# Minibinder design review: NusG

The target is the bacterial transcription termination/antitermination protein NusG.

Target sequence: MSEERDMQWYVVHTYSGHENKVKTTIENTVKNRGMENIIEQVIVPTEDVVTTTKTGKEKMVQRKVFPSYVIVKMEMTDESWYVVRNTKGVTGFVGPGSKPVPLTVDEVRAMGIELPASKIVSGEIDLNPGDTVRVISGAFVDNVGEVEDVNIEKKEVKVYVNAFGRKALVTLGLENIEKI

Starting binder: QDERFRIRDLFMEAMLNYREYRYTGDERFLRAAMRIVERMRRRYGDFPLYRRYERYFRRIERYYRALQQ

Computed backbone of the complex, before any changes:
Amino acid sequence: MSEERDMQWYVVHTYSGHENKVKTTIENTVKNRGMENIIEQVIVPTEDVVTTTKTGKEKMVQRKVFPSYVIVKMEMTDESWYVVRNTKGVTGFVGPGSKPVPLTVDEVRAMGIELPASKIVSGEIDLNPGDTVRVISGAFVDNVGEVEDVNIEKKEVKVYVNAFGRKALVTLGLENIEKI
Amino acid sequence: QDERFRIRDLFMEAMLNYREYRYTGDERFLRAAMRIVERMRRRYGDFPLYRRYERYFRRIERYYRALQQ
Repeated sequence: MSEERDMQWYVVHTYSGHENKVKTTIENTVKNRGMENIIEQVIVPTEDVVTTTKTGKEKMVQRKVFPSYVIVKMEMTDESWYVVRNTKGVTGFVGPGSKPVPLTVDEVRAMGIELPASKIVSGEIDLNPGDTVRVISGAFVDNVGEVEDVNIEKKEVKVYVNAFGRKALVTLGLENIEKI
Repeated sequence: QDERFRIRDLFMEAMLNYREYRYTGDERFLRAAMRIVERMRRRYGDFPLYRRYERYFRRIERYYRALQQ
């Protein structure tokens, strides 16, 4: 079953202030119709903000980081589209020409949605032996090297880098490199 | 605190314009996205939150440079 490959993230526009109500309504409809395998997750992105009460105490308040938007992980079908589009408070899917266009992995990450490492590797990496990469974190940051081997299952890559004046074969996480 | 939310508002606006360009080919949207990227870099380039969006902005910039040639 490759259900994760059929699931994508979509941006849904709502009336301002309706984001949580839209989330709850979609979730209830999904449960009532048994559609959990088609509409898996509904997110209203927030950030914790420390604020000072009138009495001078500090408290943590969640503030919506993208007002008027709700993010939905779903398989796009006529039924799932209809459920989301017809939810009270939804004005439509966000996309060019009013078409629902899924977010890319980079866009999902930029919106602050945490992705499993397996999705980052399986969906977005075209990396082969012989490719040139730059190390973007860790002890070898800014080194440029050639890929020797890619292990998708371990999410690791073996890269030849120039370290301390000699060529060294190092094992790096796929999250620590970028293809040039 | 308001800068963090402004940064995210600018990211959303840039992302929406860039996505419109990628699917329609209308260069006005790429230029609009690039104007936002330039403002973001100038005003907020030193903010830690900017790093979250930097890779995405570099992609927009690469398409924009290709358009200028």

Every structure and binding effect described here comes from computation, not experiment.

## Contacts around target D106 and V65

The first mutant combined D2S and R59L. Binder D2 had grazed target R63, and R59 had formed a salt bridge with target D106. Next to the starting sequence, it was predicted to bind far worse. No reliable pose emerged, so the contribution of the missing bridge was unclear.

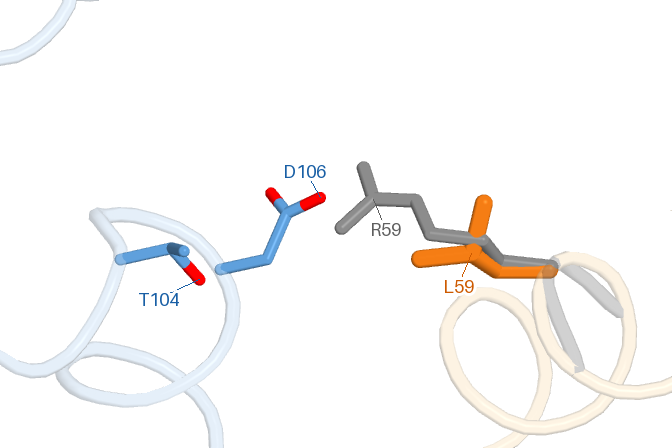
R59L is overlaid near target T104 and D106, with the old side chain gray, the new one orange and target residues blue. Each close-up shows one of several predicted models, with close polar atoms joined by dashes; the text follows the consensus of the predictions, so the two can differ.

F5E and R52Q came next. Binder F5 had rested against target V49, R63 and V65, while R52 had brushed target A110 and G112. Predicted recognition of the target was much poorer, again without a credible pose. This arrangement of the binder may have depended on the phenylalanine's nonpolar contacts.

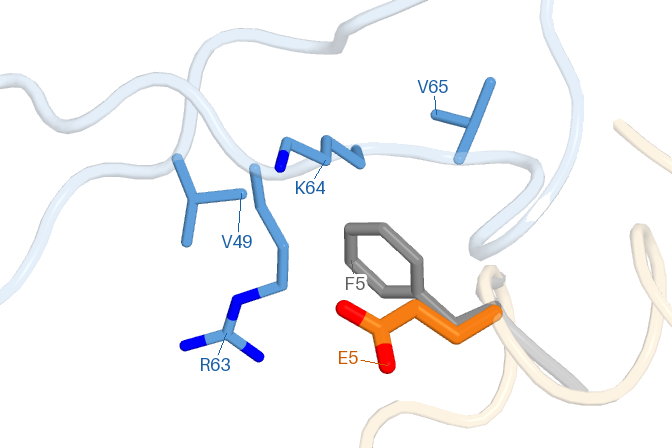
F5E is overlaid beside target V49, R63, K64 and V65.

R8G was paired with E27P. Binder R8 had bridged to target E47 and lain against V65 and F66; E27, in helix 2, had no lasting target contact. The pair pushed predicted binding upward and became the parent sequence. G8 only skimmed V65 and F66, and P27 stayed clear. The binder shifted, bringing its L16 onto target V94, while its R4 lost target E47 and its F5 left target V49 and V65. Removing a long side chain may have allowed a better overall fit.

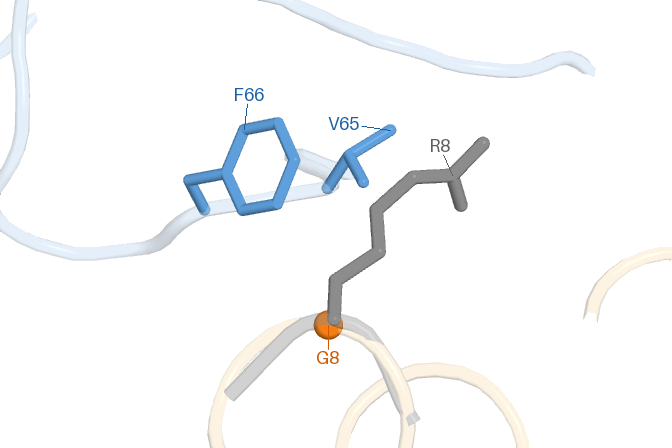
R8G is overlaid near target V65 and F66.

The next mutant carried R4V and Y53F. Binder R4 now had no stable partner, and Y53 sat against target A110. Modelled binding was better than for the parent sequence, and both substitutions were kept. V4 met target R63 and V65, and F53 reached F66 as well as A110. The pose moved again: binder F5, L49 and R52 gained target P67, V65 and E47 respectively, while binder F11 lost target M111. Shedding a charge and a hydroxyl plausibly suited this largely nonpolar surface.

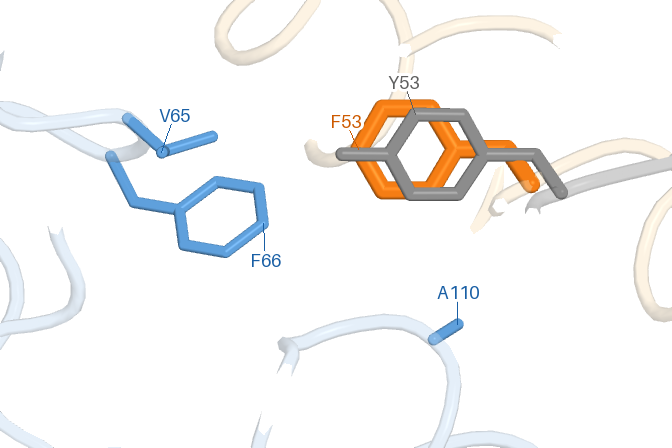
Y53F is shown with target V65, F66 and A110.

## The surface from target F66 to E107

D2Q was tested with R19Y. Binder D2 had formed a salt bridge with target R63. Binder R19 had touched target P96 and L103, bridged to E107 and hydrogen-bonded to the backbone of V101 and P102. Recognition was computed to be far poorer. Q2 lost its partner; Y19 contacted V101 and hydrogen-bonded to E107 but missed the backbone, and binder E20 let go of target P96 and G97. The combined loss of polar contacts was a likely cause.

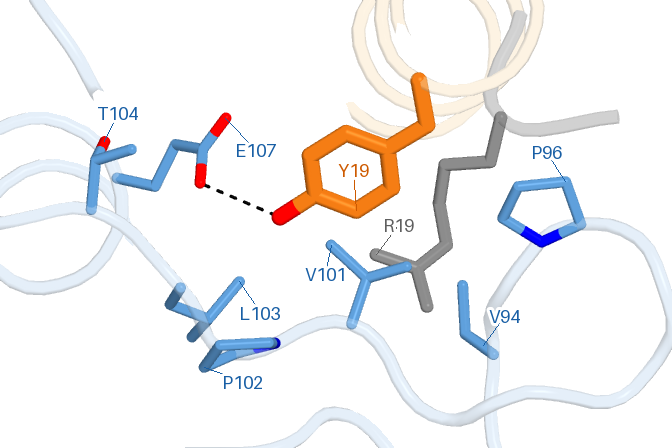
R19Y is shown among target V94, P96, V101, P102, L103, T104 and E107.

F11L and Y56H changed two aromatic residues. Binder F11 had lain against target F66 and A110, and Y56 had pressed against target E107 and hydrogen-bonded to it. Predicted binding fell steeply. L11 hardly reached F66, H56 touched E107 without the hydrogen bond, and the salt bridge from binder R52 to target E47 disappeared. Both replacements were probably too small for their sites.

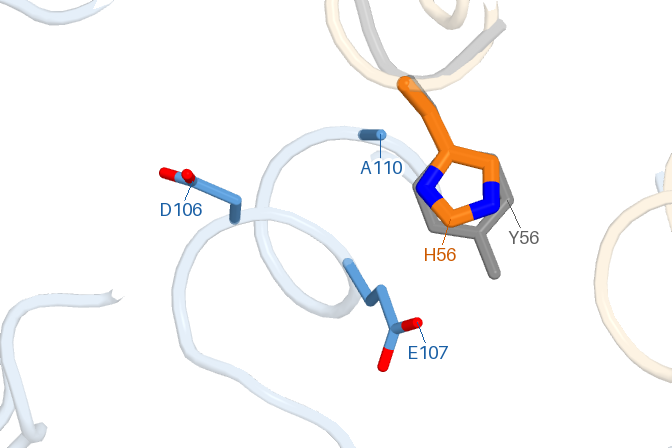
Y56H is shown beside target D106, E107 and A110.

Another mutant joined F11V with M15H, altering the binder's contact with target F66 and A110 along with the methionine that covered target L103 and E107. It was expected to bind far worse than the parent sequence and could not be placed with confidence. A short valine and a polar histidine may have left the nonpolar center poorly filled.

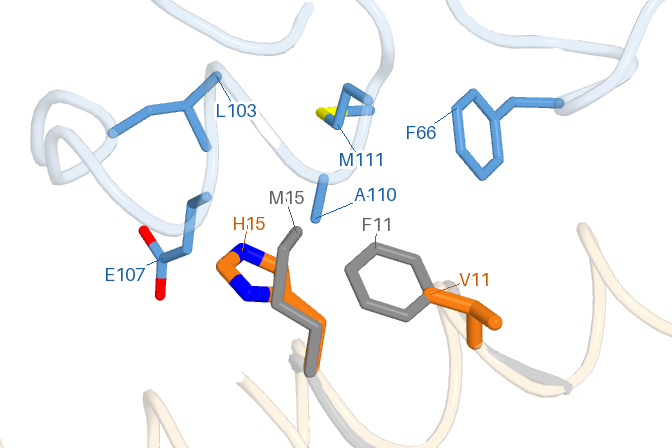
M15H and F11V are overlaid near target F66, L103, E107, A110 and M111.

R19H and Y56W replaced two binder residues that engaged target E107, one by a salt bridge and one by a hydrogen bond. Predicted recognition remained about intact, and the parent sequence was retained. Both new residues hydrogen-bonded to E107; H19 also touched target P96 and V101, and W56 reached target D106. Arginine's backbone hydrogen bonds were gone, so they were evidently dispensable in this pairing, perhaps because the larger tryptophan compensated.

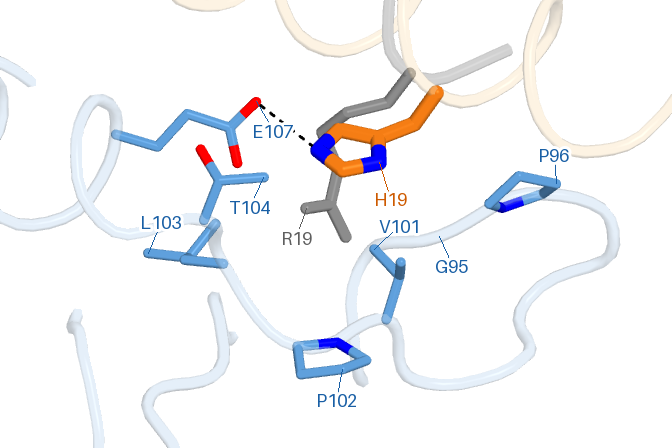
R19H is shown among target G95, P96, V101, P102, L103, T104 and E107.

M12L was combined with R55W. Binder M12 had contacted target F66, Y69 and M111, while R55 had bridged to target D106 despite lying near the positive R109 and K179. The pair drove modelled binding sharply downward. L12 kept F66 and Y69 but missed M111, and W55 lay against D106 and A110. Methionine's reach or the salt bridge may have been worth more than relief from charge repulsion.

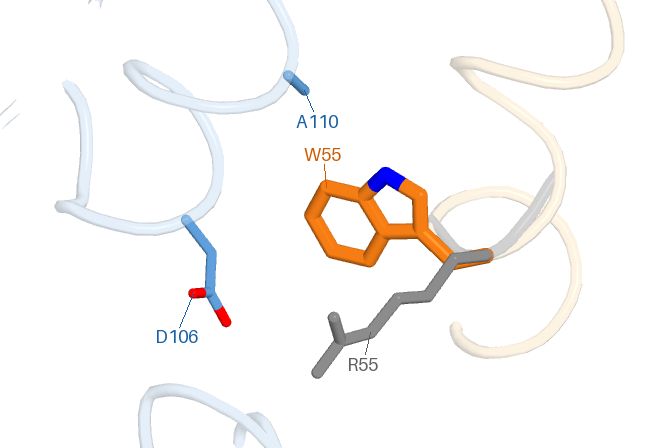
R55W is overlaid near target D106 and A110.

## The patch around target V65, F66 and P67

L49V and F53Y altered the helix 3 residues that met target V65 and target F66 and A110, respectively. This mutant was predicted to bind worse than the parent sequence. V49 lost V65, Y53 kept only A110, and in the shifted pose binder V4 left target R63 and V65. Together with the earlier Y53F mutant, this suggested that the hydroxyl hindered contact with F66, although neither comparison isolated it.

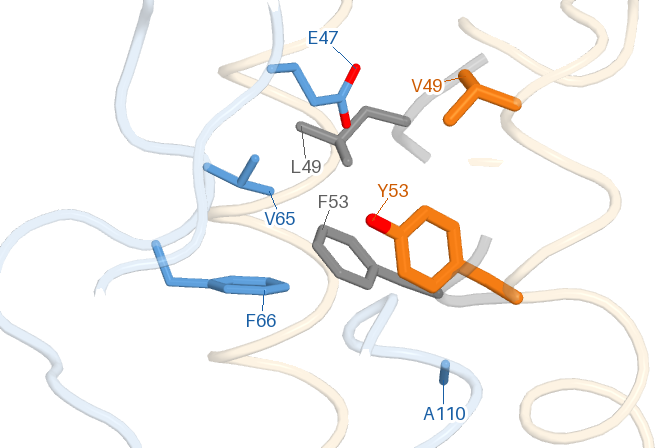
F53Y and L49V are shown with target E47, V65, F66 and A110.

F5E and R59L were then tried together. By now binder F5 touched only target P67, and R59 bridged to target D106 and D126 and contacted N128. Computed recognition was better, making this the parent sequence. E5 still met P67, L59 rested against D106, and binder D2 added contact with target R63. These contacts did not readily explain the gain. Both substitutions had appeared in much poorer mutants of the starting sequence, so their effects probably depended on the pose or the accompanying changes.

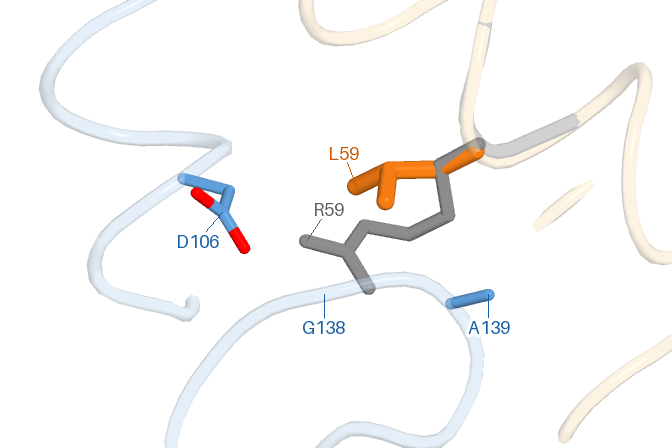
R59L is overlaid near target D106, G138 and A139.

F11T came with Y23W. Binder F11 had covered target F66 and A110, and Y23 had touched target P96 and hydrogen-bonded to K99. Predicted binding moved downward. T11 kept only F66, while W23 contacted target P96, V101 and I152 but lost the hydrogen bond. Binder D2, V4 and E5 each lost a contact as L49 and R52 gained some. The additions apparently did not offset the losses.

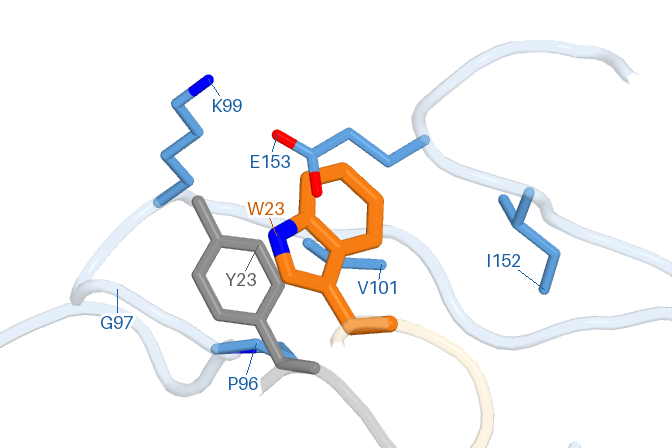
Y23W is shown with target P96, G97, K99, V101, I152 and E153.

A triple mutant carried F11L, Y21I and F53Y. Both binder phenylalanines had contacted target F66 and A110, whereas Y21 had no persistent partner. Against the parent sequence, modelled binding was far worse, with no dependable pose. Disturbing both rings on the same patch was a plausible cause, though an effect of Y21I on the binder's fold could not be excluded.

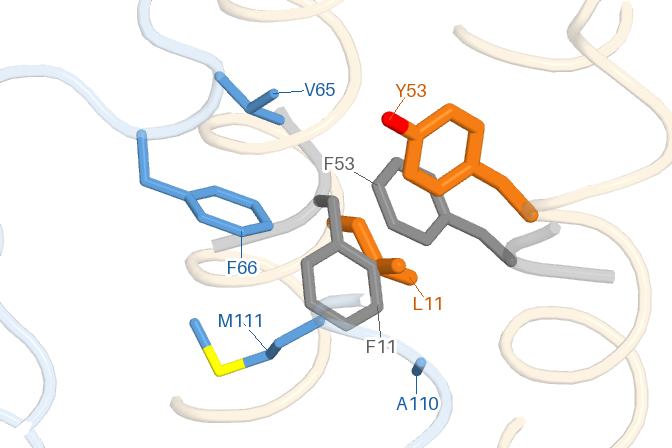
F53Y and F11L are overlaid near target V65, F66, A110 and M111.

## The target's D106–M111 helix and P96 loop

F11I was paired with Y56H. Binder F11 had spanned target F66 and A110, and Y56 now lay across target D106, E107 and A110, hydrogen-bonding to E107. Recognition was predicted to be much poorer. Neither replacement reached A110, and H56 again lacked the hydrogen bond. Even a branched hydrophobe seemed unable to replace the ring at position 11, although H56 may have shared the responsibility.

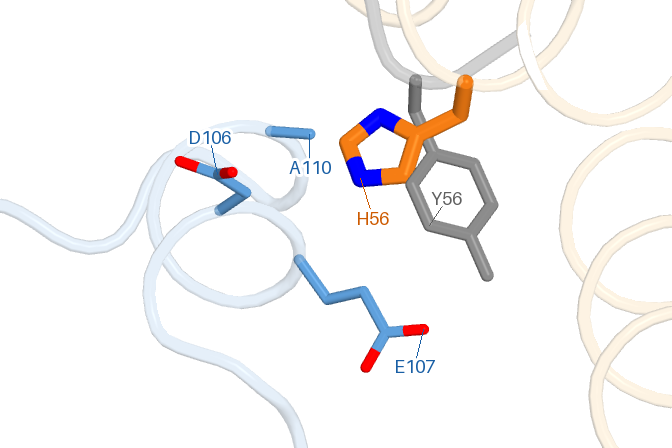
Y56H is shown against target D106, E107 and A110.

D2T and M15G followed. Binder D2 had bridged to target R63, and M15 had rested on target L103 and E107. Expected binding dropped heavily. T2 touched R63 without the charge pair, G15 scarcely met E107, and binder R19 lost its hydrogen bond to the target V101 backbone. Glycine probably left a gap and may also have loosened helix 1.

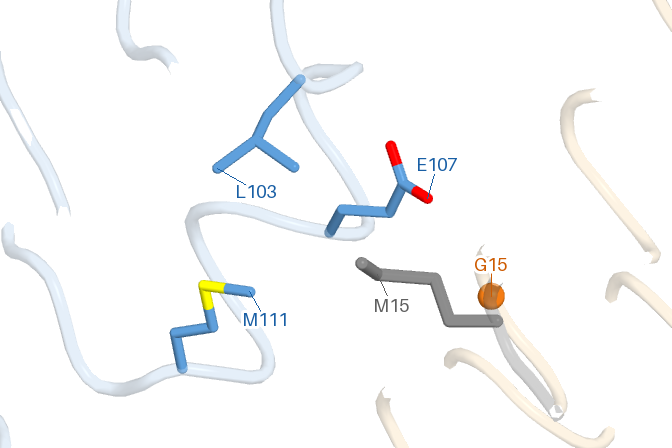
M15G is shown with target L103, E107 and M111.

D9S, L16I and R52Q were introduced together. Binder D9 had skimmed target V65 and P67, L16 had touched target V94, and R52 had bridged to target E47 and contacted G112. The mutant was predicted to bind better than the parent sequence and replaced it. S9 and I16 kept the same partners, Q52 hydrogen-bonded to the backbone of target A110, and binder F11 regained target M111. A closer fit at this helix end may have helped, but no single substitution could be credited.

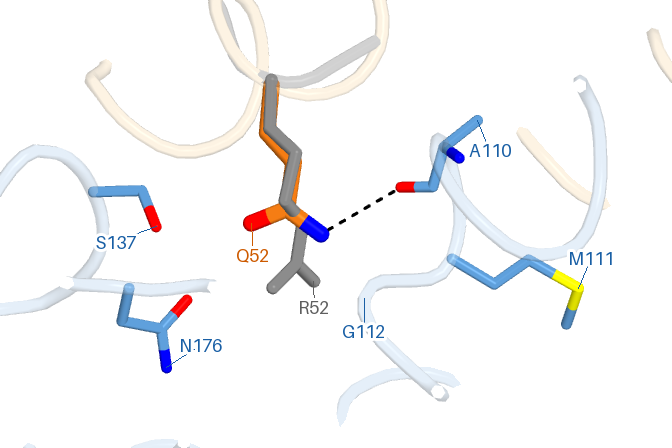
R52Q is overlaid near target A110, M111, G112, S137 and N176.

E20R and Y23F changed two binder residues that lay against target P96. E20 had also hydrogen-bonded to the target G97 backbone, and Y23 to target K99. Modelled recognition was far poorer, and no convincing pose was found. Both substitutions removed hydrogen-bond acceptors, and arginine may have been unwelcome near K99.

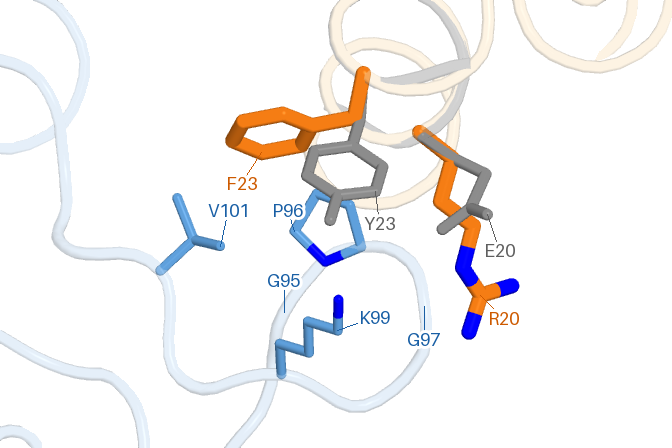
Y23F and E20R are overlaid near target G95, P96, G97, K99 and V101.

M12Q was combined with Y56R and L59M. Binder M12 had contacted target F66, Y69 and M111; Y56 had covered target D106, E107 and A110; and L59 had touched D106. Predicted binding fell a long way, leaving no trustworthy pose. A polar amide in the nonpolar patch and the loss of the aromatic ring were both plausible causes.

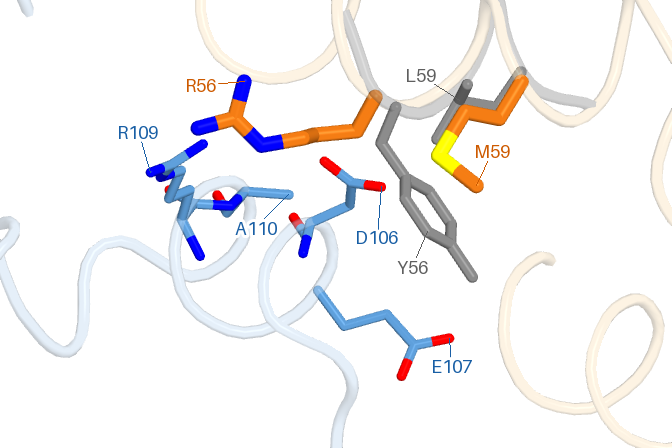
Y56R and L59M are overlaid near target D106, E107, R109 and A110.

## What NusG wants from a binder

The best design was the D9S, L16I and R52Q mutant, which also inherited R4V, F5E, R8G, E27P, Y53F and R59L. It had a confidently modelled interface and was predicted to bind far better than the starting sequence.

Best design: QDEVERIGSLFMEAMINYREYRYTGDPRFLRAAMRIVERMRRRYGDFPLYRQFERYFRLIERYYRALQQ

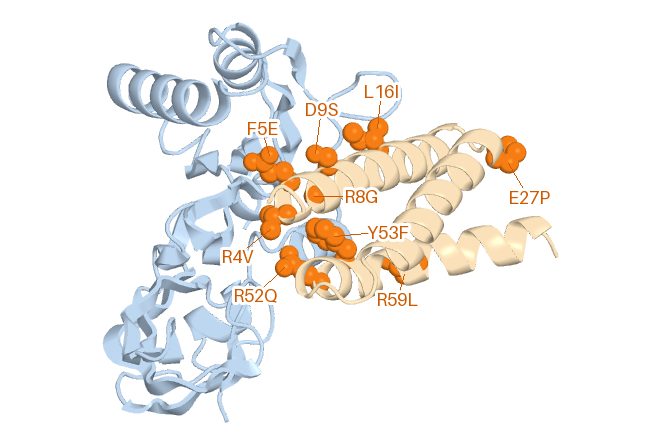
The whole complex is shown with the target pale blue, the binder pale orange and side chains that differ from the start as orange spheres.

The predictions favored a nonpolar center, with binder F11 and F53 against target F66 and A110, M12 reaching target F66, Y69 and M111, and M15 covering target L103. Binder V4 and L49 at target V65, and I16 at target V94, extended that surface. Around it, they favored hydrogen-bond partners: binder R19 and Y56 for target E107, E20 and Y23 for the target's P96–K99 loop, and Q52 for the target A110 backbone. Histidine at 19 with tryptophan at 56 was a comparable alternative.

The predictions disfavored smaller residues at binder position 11, histidine or glycine at 15, histidine or arginine at 56, and a return to tyrosine at 53. Every mutant that replaced M12 or Y23 also fared worse. Peripheral salt bridges were negotiable, since improving mutants gave up those at binder positions 8, 52 and 59. Because substitutions always came in groups, these preferences are inferences, and each may hold only in the pose where it was seen.